The binder covers a largely helical face of the thiosulfate sulfurtransferase GlpE from Pseudomonadota, along with neighbouring loops. All structures and binding effects here are computed, and none is measured.

Target: MNNPPMYKEIEAEAAAKLITDSRVTIVDIRDTDAYQAGHLESAIQLNDSTLSEFLDQTSRENTLLVYCYHGISSAGAASFFIDQGFDDVSHIVGGFQAWKDRDLPTT

Starting nanobody: EVQLVESGGGVVQPGGSLRLSCVASRIDVGEYTMAWYRQTPGNQRDWLATIFHYGMTAYADSVKGRFTVSRDNAKNTVYLQMNSLRPEDTALYYCRDFNRNYWGQGTLVTVSS

Predicted complex (target, then binder):
């Protein structure tokens, strides 16, 4: 069954503009070492200890922006969040690598 | 052209264990977000467990502590270890690829005394 994806694919610069223009919950699904080495400002790292609580506490009407290293696993994660009831989910094409390649801000 | 093939279903007594397998072709399960669902007659598929690229897992409350999702990248296979099985776990179990939204054909698990 070929359904169109319900999440949005956006480039790193468009993601930066989205963050500036709106309230966005930013989700980093990379491992802890990667997150600590550099991440998008205000990004919430999801891992085994935080994911259940995140799902319980986060309004399904929140705009989510999900990213990983290279944009592959974040597409699957975005699809997962749509399945969990989030209405507005985007992921960054090319992931954190693309973000860094464009010299966008990290913390 | 992606195919997901579940196996390992069968008949088991309450309290027993089964391990389900989902063998994938044309994708690398180690790079994809994979999940298990189940379906009883007359109902929609219920999400059970997800395993993400970096090994993070999520579970539905109904199976937390009893079911474990894992994978073996060398065999391109995702597993669902089911312990402490109950009659209400009787269902057709499906593997799902969230990246391309493909489903397997399902494997039947029957828990009865």
């Amino acid at each position: 069954m070929n359904n169109p994806p319900m999440y949005k694919e956006i480039e790193a610069e468009a993601a930066a503009k989205l963050i500036t223009d709106s309230r966005v919950t930013i989700v980093d699904i990379r491992d802890t070492d990667a997150y600590q080495a550099g991440h998008l400002e205000s990004a919430i790292q999801l891992n085994d200890s935080t994911l259940s609580e995140f799902l319980d506490q986060t309004s399904r009407e929140n705009t989510l922006l999900v990213y990983c290293y290279h944009g592959i696993s974040s597409a699957g994660a975005a699809s997962f969040f749509i399945d969990q009831g989030f209405d507005d989910v985007s992921h960054i094409v090319g992931g954190f690598q693309a973000w860094k390649d464009r010299d966008l801000p990290t913390t | 052209e992606v195919q997901l093939v579940e196996s390992g279903g069968g008949v088991v007594q309450p309290g027993g264990s089964l391990r389900l397998s989902c063998v994938a072709s044309r994708i690398d399960v180690g790079e994809y977000t994979m999940a298990w669902y189940r379906q009883t007659p007359g109902n929609q598929r219920d999400w059970l467990a997800t395993i993400f690229h970096y090994g993070m897992t999520a579970y539905a409350d109904s199976v937390k502590g009893r079911f474990t999702v894992s994978r073996d990248n060398a065999k391109n296979t995702v597993y669902l270890q089911m312990n402490s099985l109950r009659p209400e776990d009787t269902a057709l179990y499906y593997c799902r690829d969230f990246n391309r939204n493909y489903w397997g054909q399902g494997t039947l698990v029957t828990v009865s005394s």

Numbering runs sequentially along each chain, without an antibody scheme. Substitutions always refer to the binder.

At the start, the binder's Trp47, Thr50, Phe52 and Phe98 surround target Phe80, while its Tyr37 and Arg96 pair with target Asp83. CDR2 extends across the loops around target Arg30 and Asp48.

## Mutant 1

The affinity of p.Phe52Gln/p.Phe98Leu is estimated to be far below that of the starting design. Binder Phe52 rests on target Leu51, Ala77 and Phe80, and Phe98 on target Gly76, Ser79, Phe80 and Asp83. The mutant has no reliable pose, plausibly because it removes both rings from this patch.

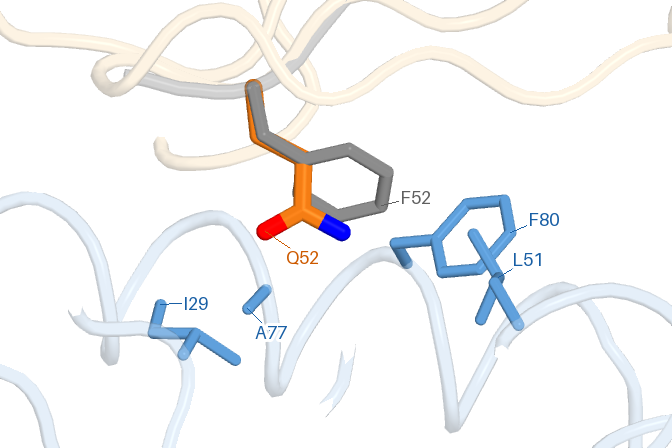
p.Phe52Gln overlaid on the earlier pose near target Leu51, Ala77 and Phe80, with the old side chain gray, the new orange and target residues blue. In every panel, a dashed line is a polar contact in that particular model; only those that persist from model to model count as bonds in the text.

## Mutant 2

When p.Asn99Gln is introduced, predicted binding weakens sharply. Binder Asn99 in CDR3 hydrogen-bonds to the backbone of target Ile72. Glutamine keeps the amide but adds a carbon, and the model cannot place the mutant with confidence, suggesting that reach matters here.

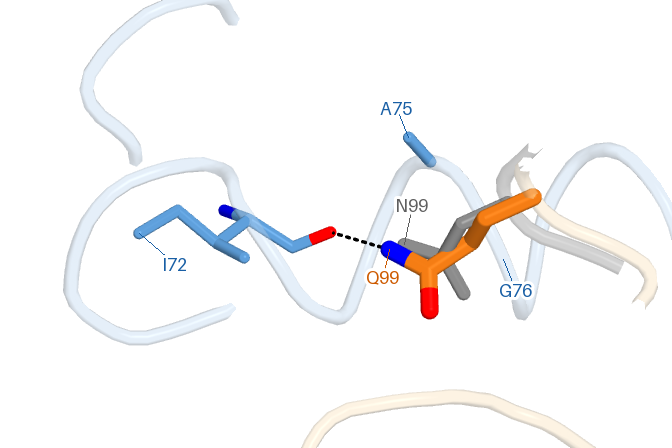
p.Asn99Gln beside target Ile72, Ala75 and Gly76.

## Mutant 3

For p.Gly55Asp, computed binding moves upward, and this becomes the working design. Both residues at this CDR2 position only graze target Asp48, and binder Tyr54 loses contact with target Ile29. The contacts do not explain the gain.

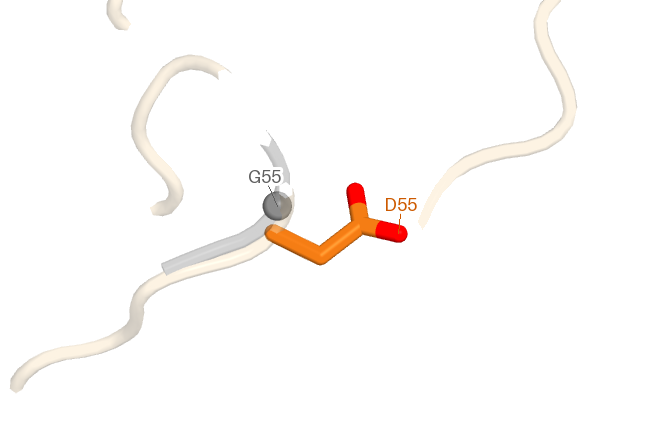
p.Gly55Asp, with no target residue close enough to draw.

## Mutant 4

The p.Tyr54Trp/p.Phe98Tyr mutant is predicted to bind far less tightly than the working design. Binder Tyr54 now lies against target Arg30 and Asp31, whereas the bulkier tryptophan keeps only Arg30. Tyr98 preserves the phenylalanine's packing but lacks its backbone hydrogen bond to target Ser79.

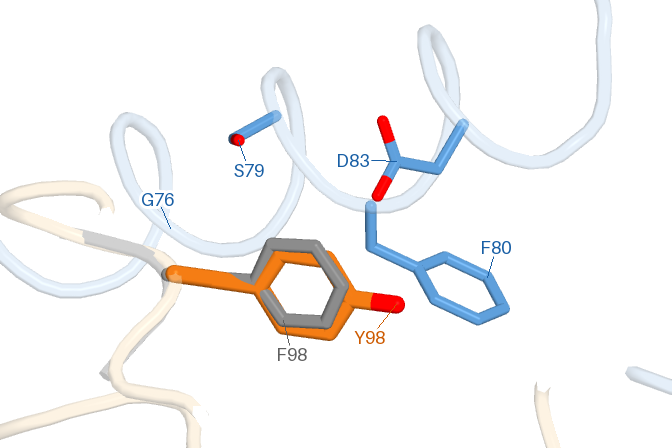
p.Phe98Tyr among target Gly76, Ser79, Phe80 and Asp83.

## Mutant 5

With p.Thr33His/p.Phe98Lys, modelled binding drops steeply. Binder Thr33 in CDR1 sits on target Gly76 and hydrogen-bonds to the Ala77 backbone. No dependable pose emerges; histidine may crowd this close approach, and lysine may replace the ring at 98 poorly.

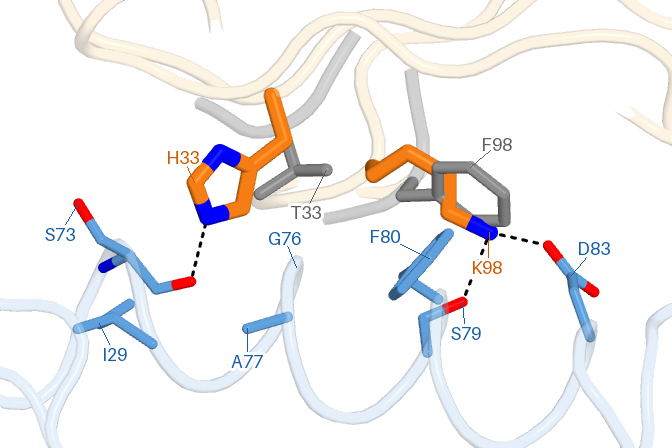
p.Thr33His/p.Phe98Lys near target Gly76, Ala77, Phe80 and Asp83.

## Mutant 6

The affinity of p.Tyr54Leu/p.Phe98Tyr is estimated to exceed that of the working design, and both substitutions carry forward. Binder Leu54 keeps target Arg30 and Asp31, while Tyr98 retains its packing and the bond to target Ser79. Mutant 4 differs only at 54, so leucine appears to fit these loops much better than tryptophan.

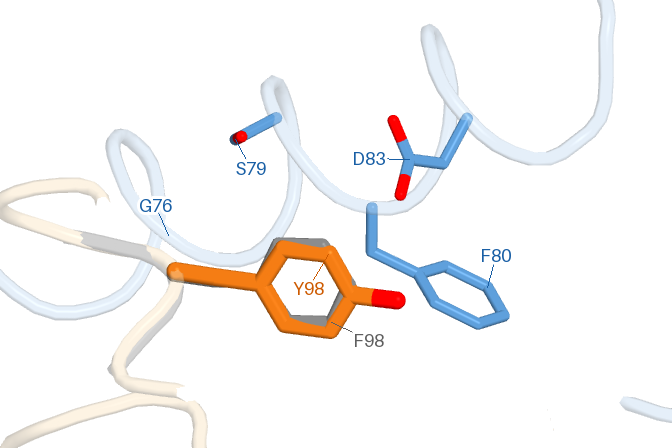
p.Phe98Tyr against target Gly76, Ser79, Phe80 and Asp83.

## Mutant 7

Introducing p.Leu54Ile/p.Asn101Ser greatly weakens predicted binding. Binder Ile54 trades packing on target Arg30 and Asp31 for glancing contacts, perhaps because it branches nearer the backbone. Position 101 in CDR3 is marginal to the interface either way, and binder Tyr32 leaves target Ile72.

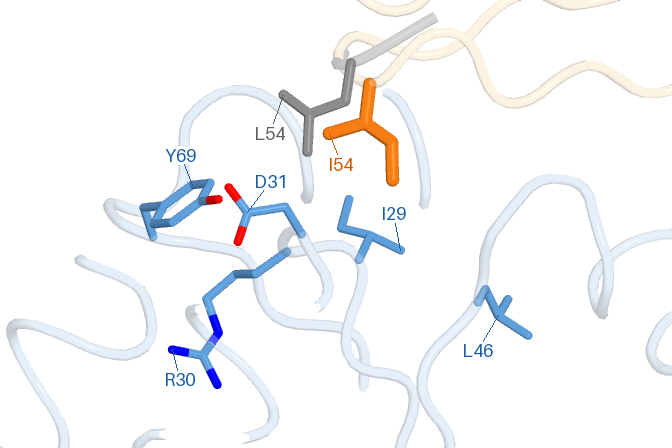
p.Leu54Ile near target Ile29, Arg30, Asp31 and Leu46.

## Mutant 8

For p.Phe52Ile/p.Asn99Val, computed binding heads sharply downward. Binder Ile52 keeps target Phe80 but loses Leu51 and Ala77. Valine's side chain cannot hydrogen-bond, so the link to target Ile72 disappears. Either loss could contribute.

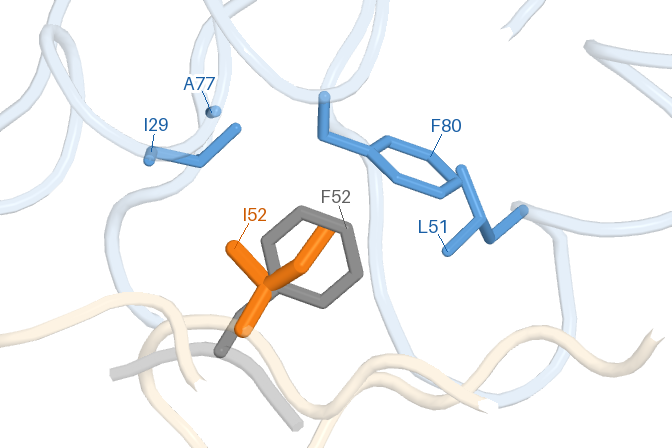
p.Phe52Ile beside target Leu51, Ala77 and Phe80.

## Mutant 9

The p.Glu31Leu/p.Met56Gln mutant is expected to bind much less tightly. Binder Glu31 in CDR1 only skims the target, but Met56 lies along target Leu46, Asn47 and Leu51, where a polar amide may fit poorly. The pose shifts, bringing Leu31 to target Glu41 and Ser42, and Gln56 to target Asn62. Hydrogen bonds to target Asp83 and Asp48 are lost.

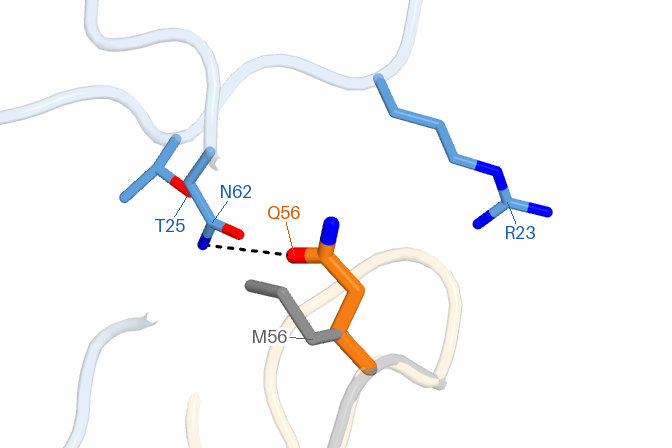
p.Met56Gln near target Arg23, Thr25 and Asn62, with the old binder overlaid on the new pose.

## Mutant 10

With p.Thr33Leu/p.Tyr98Lys, modelled binding falls steeply. Binder Leu33 touches more of the helix but has no hydroxyl to bond with target Ala77. Lys98 retains only target Gly76, giving up Ser79, Phe80 and Asp83; its positive charge yields no salt bridge.

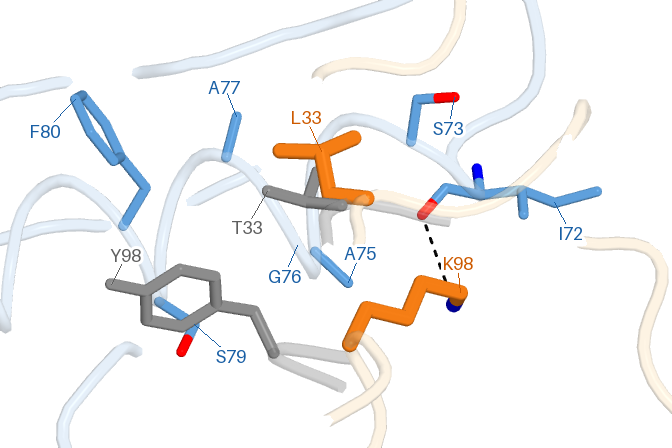
p.Thr33Leu/p.Tyr98Lys along target Ser73, Gly76, Ala77 and Phe80.

## Mutant 11

Estimated affinity is higher for p.Tyr32His/p.Phe52Leu, which becomes the working design. Binder His32 in CDR1 gives up the tyrosine's contact with target Ile72, and Leu52 keeps target Ala77 and Phe80 but releases Leu51. Binder Glu31 gains a backbone hydrogen bond to target Ser73, and Met56 moves from target Leu51 to Ile29 and Asp48. Smaller side chains may let the loops settle, though neither substitution can take the credit alone.

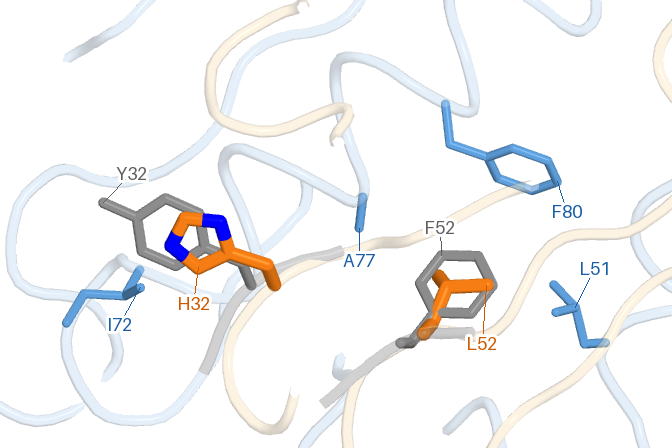
p.Tyr32His/p.Phe52Leu with target Leu51, Ile72, Ala77 and Phe80.

## Mutant 12

When p.Glu31Asn/p.Asn99Asp is introduced, predicted binding weakens greatly. Binder Asn31 loses the bond to target Ser73. Asp99 matches asparagine in size but lacks its donor group, which may explain the lost bond to the target's Ile72 backbone. Bonds from binder Thr33 and His53 also disappear.

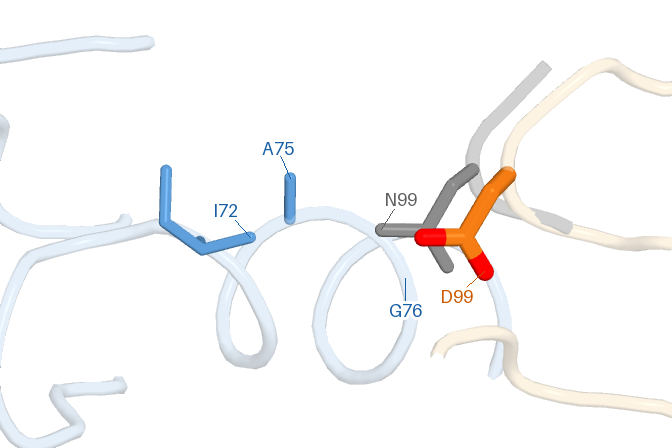
p.Asn99Asp near target Ile72, Ala75 and Gly76.

## Mutant 13

For p.Leu54Trp/p.Met56Tyr, computed binding turns strongly downward. The pose shifts: binder Trp54 leaves target Arg30 and Asp31 for much of the methionine's former site, while Tyr56 lands on target Asp48, Leu51 and Ser52. CDR1 loses its bonds to target Ser73 and Ala77. The two rings may be too bulky for the original arrangement.

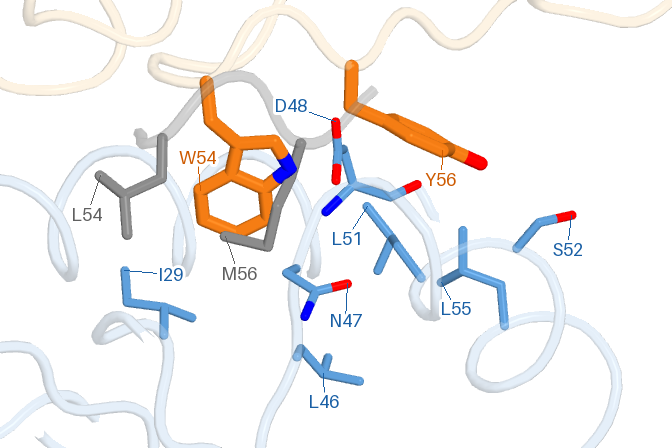
p.Leu54Trp/p.Met56Tyr among target Ile29, Leu46, Asp48 and Leu51.

## Mutant 14

The p.Leu52Tyr/p.Leu54Val mutant is predicted to bind far less tightly, and its pose is uncertain. Tyrosine would bring a hydroxyl to the nonpolar patch at target Ala77 and Phe80, while valine may be too short to reach target Arg30 and Asp31.

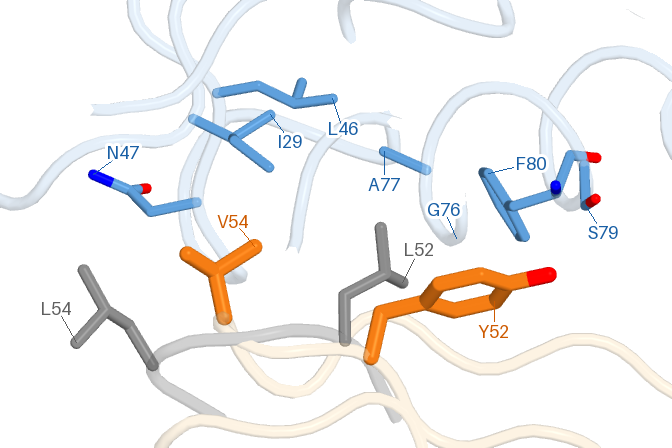
p.Leu52Tyr/p.Leu54Val near target Ile29, Leu46, Ala77 and Phe80.

## Mutant 15

With p.Leu54Val/p.Tyr98Asp, modelled binding drops sharply. Binder Val54 makes no lasting target contact. Asp98 forms a backbone hydrogen bond to target Ser79, but loses the ring's packing and puts negative charge beside target Asp83, where repulsion is likely.

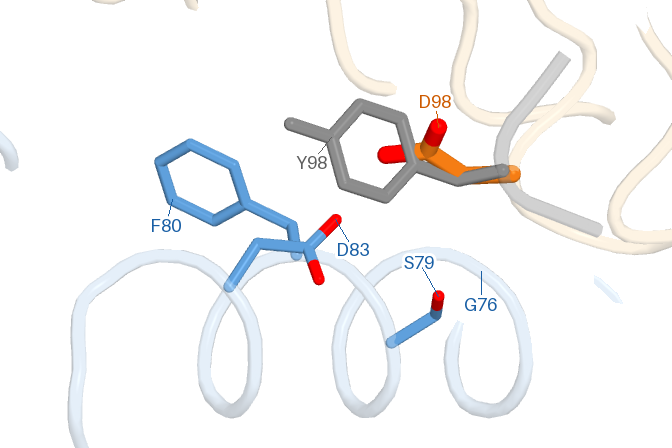
p.Tyr98Asp beside target Ser79, Phe80 and Asp83.

## Mutant 16

The affinity of p.His53Pro is estimated to be close to that of the working design, which is retained. Proline in this CDR2 position still touches target Ser73 but loses target Tyr69, and the bonds from binder positions 31 and 53 to Ser73 vanish. These contacts may be dispensable, or loop stiffening may offset their loss.

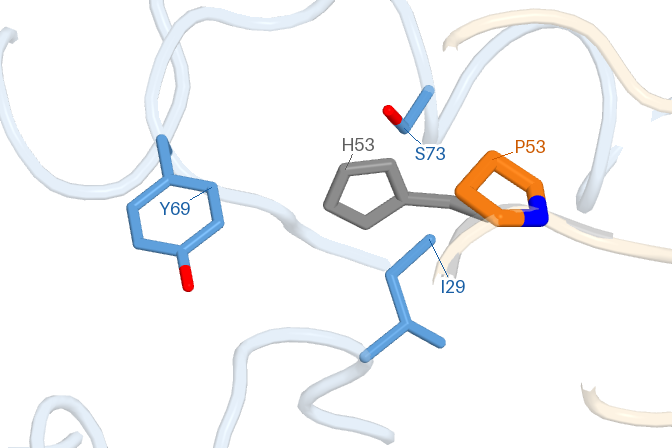
p.His53Pro near target Ile29, Tyr69 and Ser73.

## Mutant 17

Introducing p.Leu52Tyr/p.Leu54Asn severely weakens predicted binding. Polar groups replace the binder leucines that cover target Ala77 and Phe80, and Arg30 and Asp31. No convincing pose results, as in mutant 14, which points to the shared Tyr52 without isolating it.

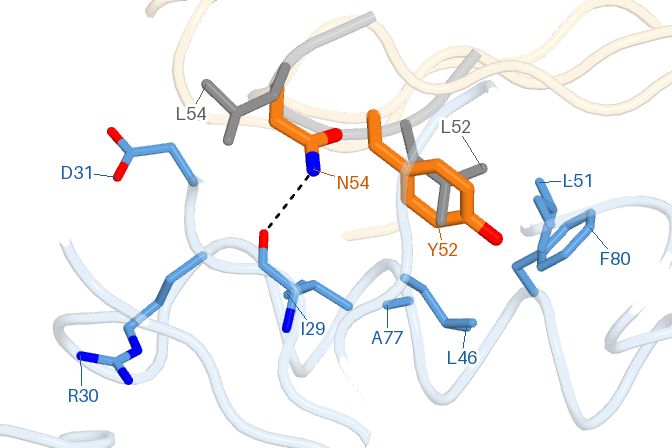
p.Leu52Tyr/p.Leu54Asn near target Arg30, Asp31, Ala77 and Phe80.

## What the target favors

The best design is mutant 11, carrying p.Tyr32His/p.Phe52Leu/p.Tyr54Leu/p.Gly55Asp/p.Phe98Tyr. It is predicted to bind far better than the starting nanobody, with a confidently modelled interface.

Final sequence: EVQLVESGGGVVQPGGSLRLSCVASRIDVGEHTMAWYRQTPGNQRDWLATILHLDMTAYADSVKGRFTVSRDNAKNTVYLQMNSLRPEDTALYYCRDYNRNYWGQGTLVTVSS

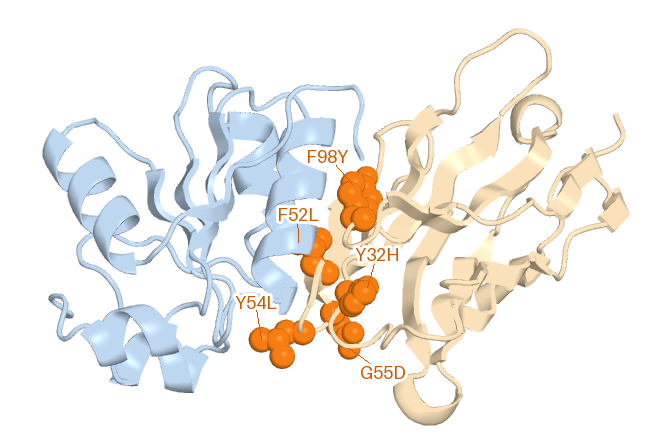
The final complex, with the target pale blue, the binder pale orange and the changed side chains as orange spheres.

The predictions favor close packing around target Phe80, supplied by binder Trp47, Thr50, leucine or phenylalanine at 52, and an aromatic ring at 98. Along the same helical face, they favor short hydrogen-bond donors: binder Thr33 for the target's Ala77 backbone and Asn99 for its Ile72 backbone. Binder Tyr37 and Arg96 hold target Asp83, although neither is varied here.

Over the target's loops, the predictions favor binder Leu54 against Arg30 and Asp31, and a flexible, nonpolar Met56 across Ile29, Leu46, Asn47 and Asp48. Binder Asp55 helps for unclear reasons, and position 53 tolerates proline.

The clearest thing to avoid is lengthening binder Asn99 to glutamine. Other cautions come from paired substitutions: leucine or a charge at 98; glutamine, isoleucine or tyrosine at 52; tryptophan, asparagine or beta-branched residues at 54; larger residues at 33; and glutamine or tyrosine at 56.